User: The target is nicotinamide-nucleotide amidohydrolase PncC: MPEHPLARRVYELFTRRGHTLATAESCTGGLIGHLVTSVPGSSEYYIGGIIAYSNAVKRDVLGVPEELLRAVGAVSPECAEAMARGVRALLKTDYAVATTGIAGPGGGTPTKPVGLVYIACAGPEGTVVEEHRFRGDRWENIAQAAEAALHLLLRVAGE
The starting minibinder is: QQEEITIYDYDNGLILRFVYDPDLDKYVLTEVSPLPSARGRPREPSSSYIRRVVARDPRLSLRLR

Predicted structure:
Amino acid sequence: MPEHPLARRVYELFTRRGHTLATAESCTGGLIGHLVTSVPGSSEYYIGGIIAYSNAVKRDVLGVPEELLRAVGAVSPECAEAMARGVRALLKTDYAVATTGIAGPGGGTPTKPVGLVYIACAGPEGTVVEEHRFRGDRWENIAQAAEAALHLLLRVAGE
Amino acid sequence: QQEEITIYDYDNGLILRFVYDPDLDKYVLTEVSPLPSARGRPREPSSSYIRRVVARDPRLSLRLR
């Protein structure tokens, strides 16, 4: 597997700064972790990740409050924020990224359509979430979400 | 090309919405609103804070402001 260019940029930034990274992935299914580890030497900064594909894992492993999941659901900016903060605390890293959303082809509703993905980055200065609506098929949405997470990480942790 | 970017800033209690401007090839701020589920109380948006957010993200602009 060739290394991903965004992952190369993350590797260079994080090894230069001496910072660490964790991931919490729902709809991306582990793809962010795969892209990160495509760069040889990524173990210098990448601590690990949780594939939180079910609400039970979000709640029990990442500490997402059950009341949050009941009130606004897993596909929400609140859940993405909690997932990123949760994995950052769990793995004791400087930064974390999280993804939750609806890759398709099914699973959308009128208020939460297919392609809706929330992407969070938690760091020492706080947590931000981006809302995306990707317009591809399932695989394109997953790939775009993982790349968007790496872009967000570079913006938050870099420059 | 995504037409809008929405940023939820939980530490400052703000939602920032940007719309793509093809003449600038950038996303221009169009709306600032309170974030009801923020960890702190919603803040009054200040021009200095918003300018720092935009300055840190090369995709963003305040050109229309």
Where do they meet?

Advisor: The binder's first strand pairs with the target strand running from Thr127 to Phe134, through backbone hydrogen bonds. Nearby binder side chains reach the target's helical residues Pro77, Glu81 and Arg155. All structures and binding effects here are predictions from computer models, not measurements.

User: What does p.Ser61Thr do to the binder?

Advisor: It is predicted to be harmless, with about the same binding. Neither side chain keeps a steady contact with the target. The starting design remains the parent sequence, the best so far, on which each variant is built.

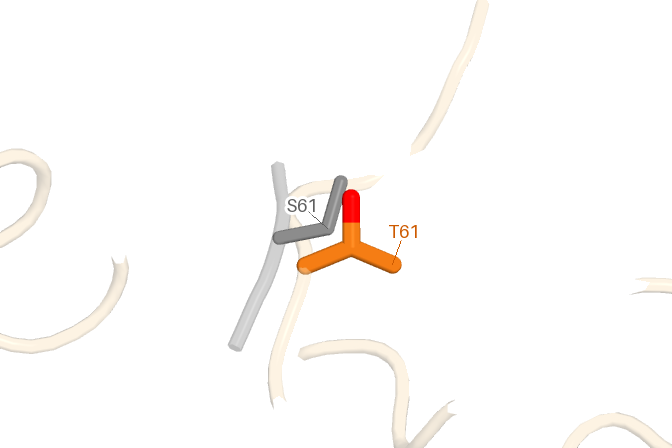
p.Ser61Thr, with the old side chain gray and the new orange; target residues, blue in these close-ups, are too distant to appear. The close-ups each come from a single predicted structure, whose polar contacts are dashed; the text goes by what most predictions agree on, which may be fewer bonds.

User: And p.Asp57Ser?

Advisor: This variant is predicted to bind worse. Asp57 rests against target Arg155 and forms a salt bridge with it. Neutral serine cannot supply that charge, which may explain why the complex has no reliable model.

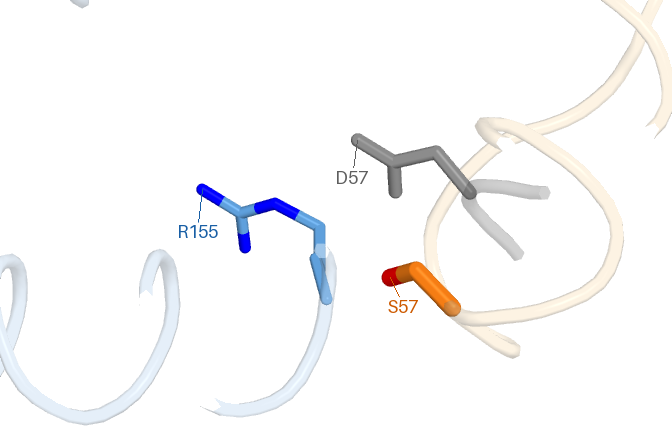
p.Asp57Ser beside target Arg155.

User: What about p.Tyr8Ile+p.Asp57Thr?

Advisor: The modelled interaction gets weaker, and the binder's placement is uncertain. Tyr8 lies against target Pro77, Tyr118 and Val129 and hydrogen-bonds to Glu131. Isoleucine lacks that polar tip, but losing Asp57's charge could be enough by itself.

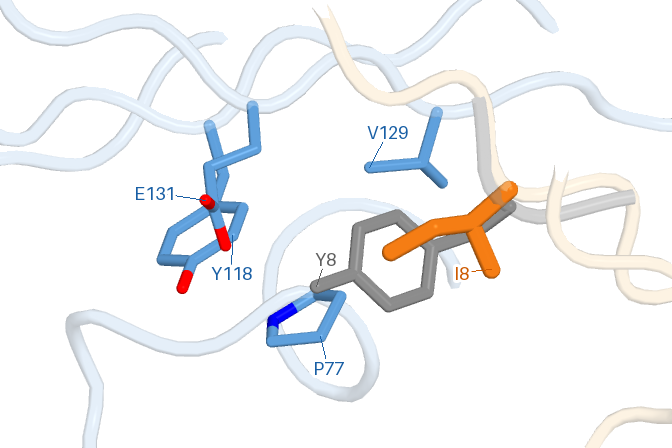
p.Tyr8Ile with target Pro77, Tyr118, Val129 and Glu131.

User: How does p.Tyr8Arg+p.Asp9Ser fare?

Advisor: It is predicted to bind much more tightly and becomes the parent sequence. Arg8 keeps the Pro77 contact and the backbone bond to Val129, and forms a salt bridge with target Glu131. Ser9 only grazes Val128, where Asp9 packed. Elsewhere, binder Glu3 gains a salt bridge with Arg135 and Gln2 reaches Arg133 and Phe134, while Tyr10 lets go of Pro77 and Glu78. Adding a positive charge and removing a negative one plausibly suits this acidic strand, though neither substitution can be credited alone.

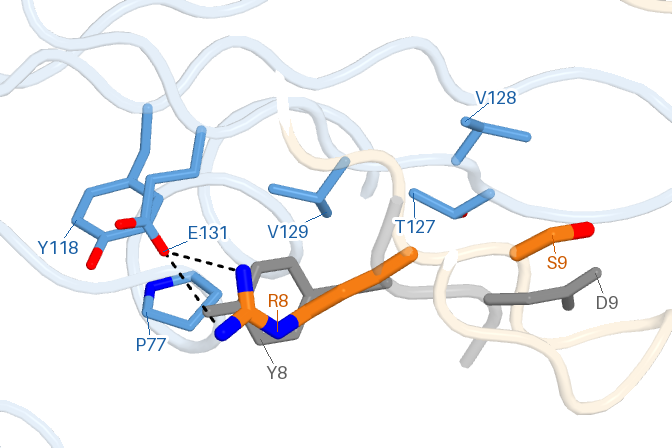
p.Tyr8Arg+p.Asp9Ser with target Pro77, Val128, Val129 and Glu131.

User: What happens with p.Gln1Met+p.Asp11Trp?

Advisor: Expect a much weaker binder, with no dependable docking. Gln1 only brushes target Arg135, while Asp11 sits against Gly126. Tryptophan may be too bulky there, but its effect is not separated from methionine's.

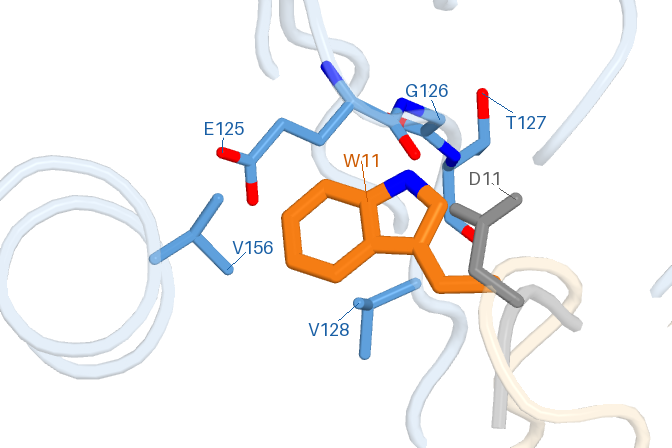
p.Asp11Trp near target Glu125, Gly126 and Thr127.

User: And p.Tyr10Phe+p.Leu60Ala?

Advisor: The pair is predicted to be very harmful, leaving the binding mode unresolved. Tyr10 lies against target Glu81 and Val129, and Leu60 hardly reaches Arg155. Phenylalanine keeps the ring, so these contacts offer no clear explanation.

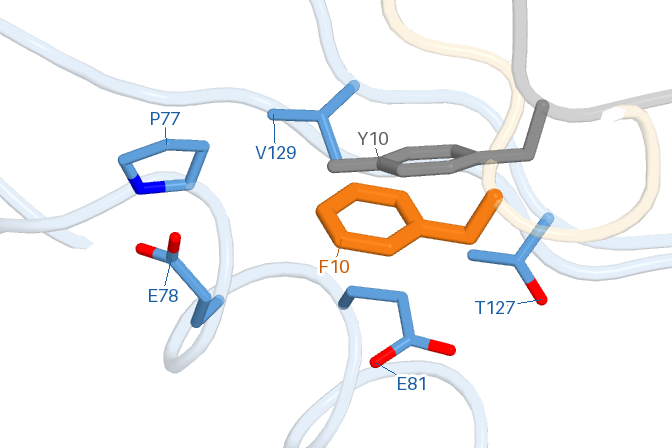
p.Tyr10Phe with target Pro77, Glu81 and Val129.

User: What does p.Ile5Val do?

Advisor: It is predicted to bind far worse, and no trustworthy complex emerges. Ile5, on the pairing strand, nestles against target His132. Valine is one carbon smaller, which suggests that this spot needs filling closely.

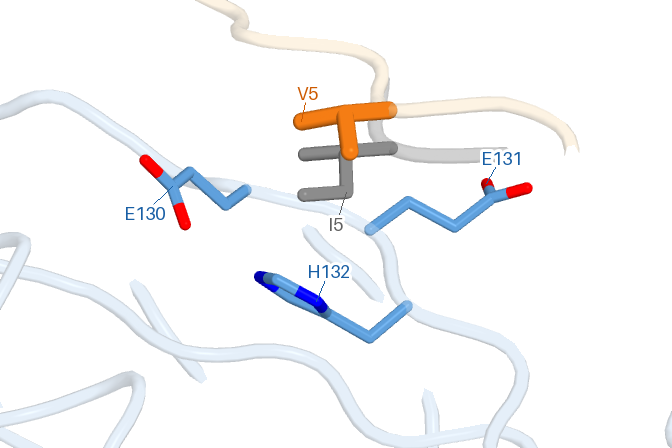
p.Ile5Val with target Glu130, Glu131 and His132.

User: How about p.Glu4Ser+p.Arg59Leu?

Advisor: The modelled interaction gets much weaker, with no settled arrangement. Glu4 makes little contact with target Glu131, whereas Arg59 forms a salt bridge with Glu130 and leans on His151. Losing that bridge is the likelier cause, though both positions change.

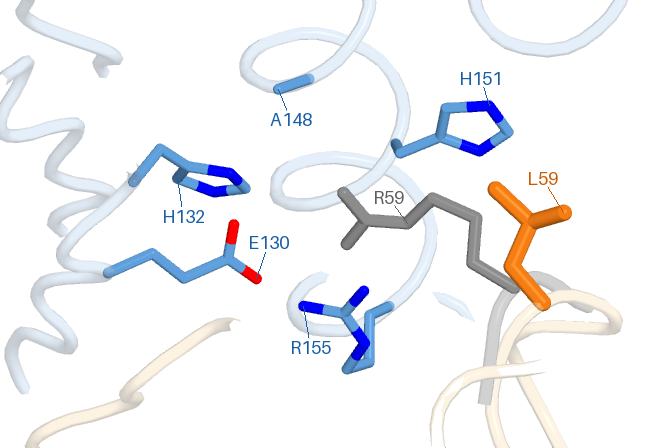
p.Arg59Leu with target Glu130, His151 and Arg155.

User: And p.Arg39Tyr?

Advisor: This one is predicted to bind much more weakly and cannot be placed reliably. Arg39 reaches from a loop to pair with target Glu81. Tyrosine avoids a like charge near Arg85, but apparently that does not repay the lost salt bridge.

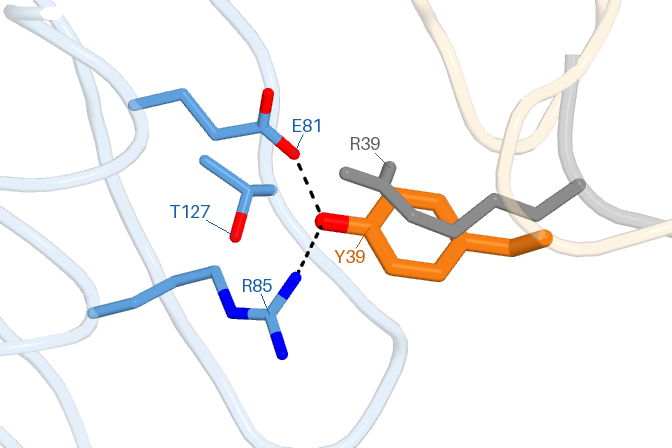
p.Arg39Tyr with target Glu81 and Arg85.

User: What of p.Ile7Tyr+p.Arg56Glu?

Advisor: Binding is predicted to be far worse, and the docking is doubtful. Ile7 packs against target Glu130. Arg56, on the binder's helix, now hydrogen-bonds to the backbone of Arg155 and lies along Gly158 and Glu159. Glutamate cannot donate that bond and may repel Glu159, though the larger ring at position 7 could also interfere.

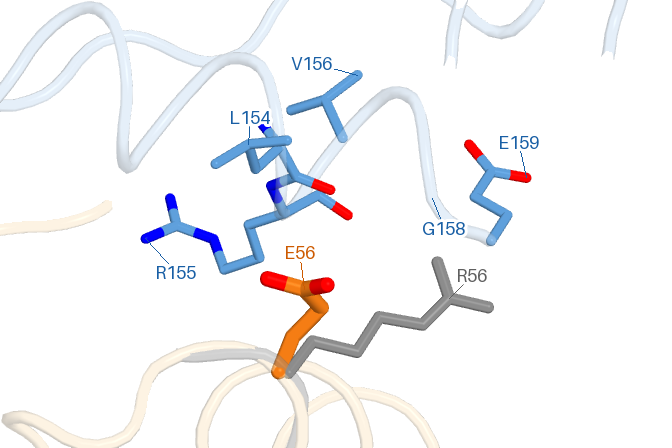
p.Arg56Glu laid onto the parent's pose, near target Arg155, Gly158 and Glu159.

User: What does p.Arg56Met do?

Advisor: It is expected to be a much weaker binder, without a well-defined complex. Methionine is long and flexible but has no charge or hydrogen-bond donor in its side chain. The end of the target's last helix therefore seems to need arginine's polar head.

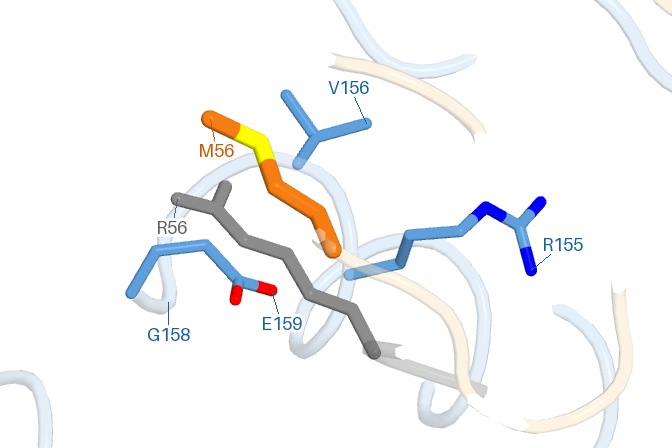
p.Arg56Met near target Arg155, Gly158 and Glu159.

User: And p.Tyr10Leu+p.Arg56Pro?

Advisor: The combination is predicted to be strongly harmful, with no convincing fit. Leucine replaces the ring against target Glu81 and Val129, while proline removes Arg56's polar head and may distort the binder's helix. Since replacing Arg56 alone is already costly in the predictions, this says little about position 10.

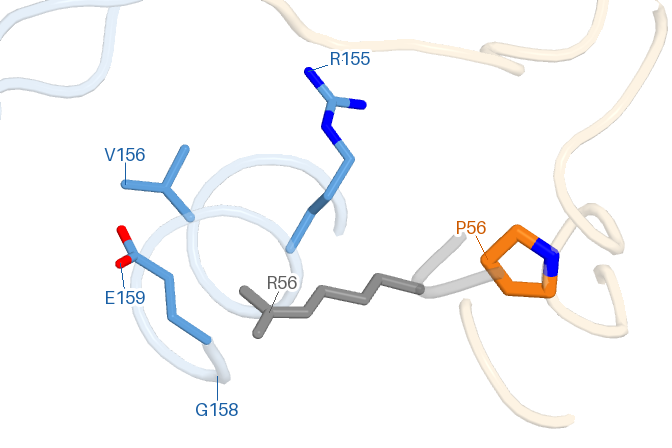
p.Arg56Pro laid onto the parent's pose, near target Arg155 and Glu159.

User: What about p.Glu3Ile?

Advisor: The modelled interaction weakens sharply, and the binder's position becomes unclear. Isoleucine cannot reproduce Glu3's salt bridge with target Arg135, which may help hold down that end of the binder's strand.

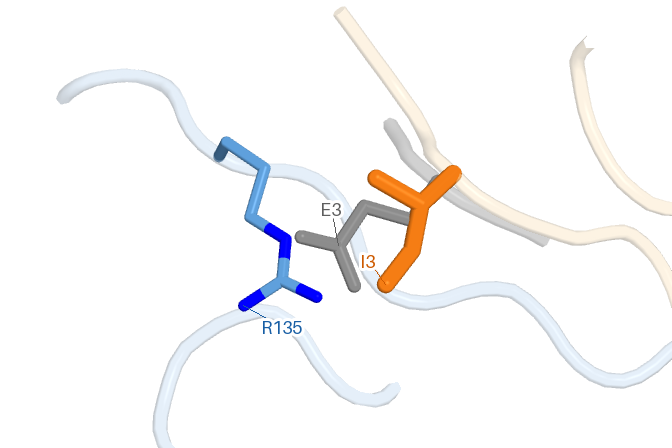
p.Glu3Ile beside target Arg135.

User: How does p.Arg8Phe+p.Arg59Asp do?

Advisor: It is predicted to bind far more weakly, and the modelled complex is unreliable. The substitutions remove the arginines that pair with target Glu131 and Glu130, respectively, and aspartate may repel Glu130. Their separate costs are unknown.

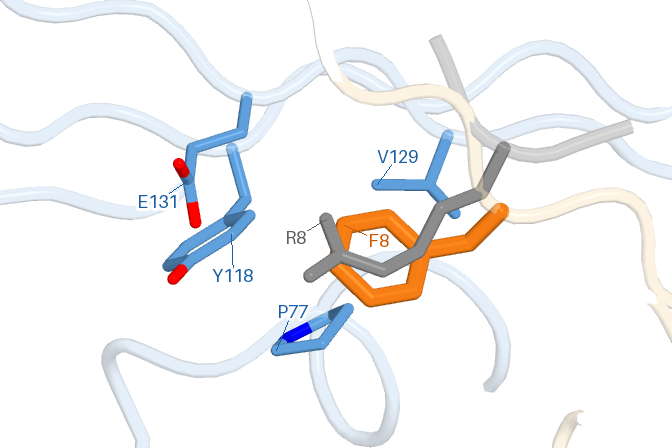
p.Arg8Phe with target Pro77, Tyr118, Val129 and Glu131.

User: And p.Glu4Tyr?

Advisor: This variant is predicted to bind much better and takes over as the parent sequence. Glu4 scarcely meets target Glu131, whereas Tyr4 hydrogen-bonds to it and packs along Glu131, His132 and Arg133. A neutral ring with a hydroxyl probably suits this surface better than another acid, even though binder Gln2 gives up its contacts with His132 and Arg133.

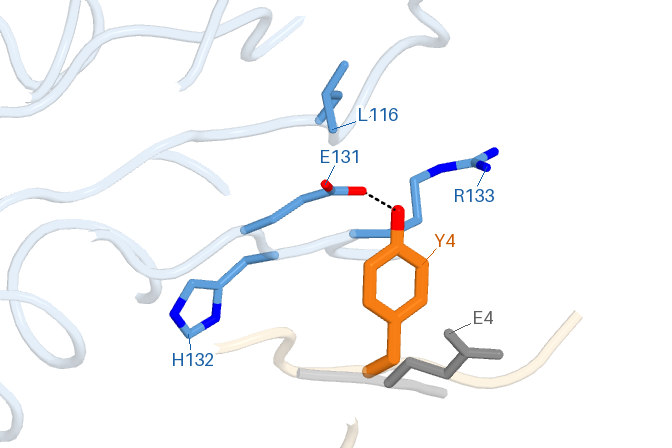
p.Glu4Tyr with target Leu116, Glu131, His132 and Arg133.

User: What does p.Ser9Glu do?

Advisor: It is predicted to bind worse. Glu9 packs against target Val128, which serine only skims, and binder Asp11 gains contact with Gly126. However, Tyr4 loses His132, Val53 loses Arg155, and Arg56 loses its hydrogen bond to Arg155's backbone. An acid here may be unwelcome near the acidic target strand, consistent with the earlier variant that removed Asp9.

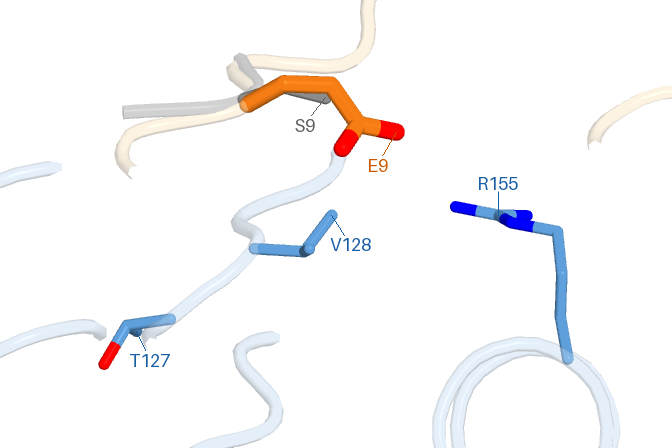
p.Ser9Glu with target Thr127, Val128 and Arg155.

User: And p.Ile5Asn+p.Arg59His?

Advisor: Predicted binding is far worse, with no credible placement. Asparagine puts a polar group where Ile5 packs against target Glu130 and His132. Histidine, shorter and mostly neutral, is a poor stand-in for Arg59's salt bridge with Glu130. Either could be responsible.

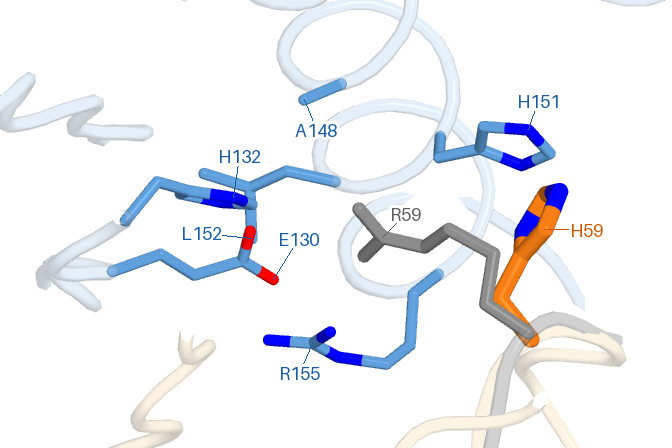
p.Arg59His laid onto the parent's pose, near target Glu130, His151 and Arg155.

User: Which design comes out best, and what does this target want?

Advisor: The best carries p.Glu4Tyr+p.Tyr8Arg+p.Asp9Ser and is predicted to bind far better than the start, with a confidently modelled interface: QQEYITIRSYDNGLILRFVYDPDLDKYVLTEVSPLPSARGRPREPSSSYIRRVVARDPRLSLRLR

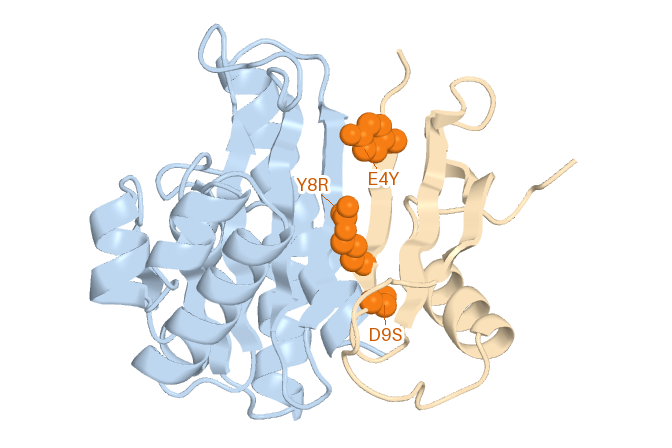
The final complex, with the target pale blue, the binder pale orange and the changed side chains as orange spheres.

The predictions favor a binder strand that pairs with target Val129 and Glu131 through the backbones of Arg8 and Thr6. Along it, they favor an acid at position 3 near Arg135, tyrosine at 4 across Glu131 to Arg133, and isoleucine at 5 against His132. Arginine at 8, facing Glu131, and a small neutral residue at 9 are favored as a pair.

At the target's last helix, the models prefer binder Arg56 bonding to the backbone and Asp57 pairing with Arg155, with Arg59 bridging to Glu130 nearby. The evidence for Arg59, as for keeping Tyr10 and Asp11, comes only from combined substitutions. Arg39 also appears worth keeping, although its Glu81 bridge is not among the final contacts.

The predictions argue against shrinking Ile5, putting glutamate at 4 or 9, and replacing the charged residues at 3, 39, 56 or 57 with neutral ones.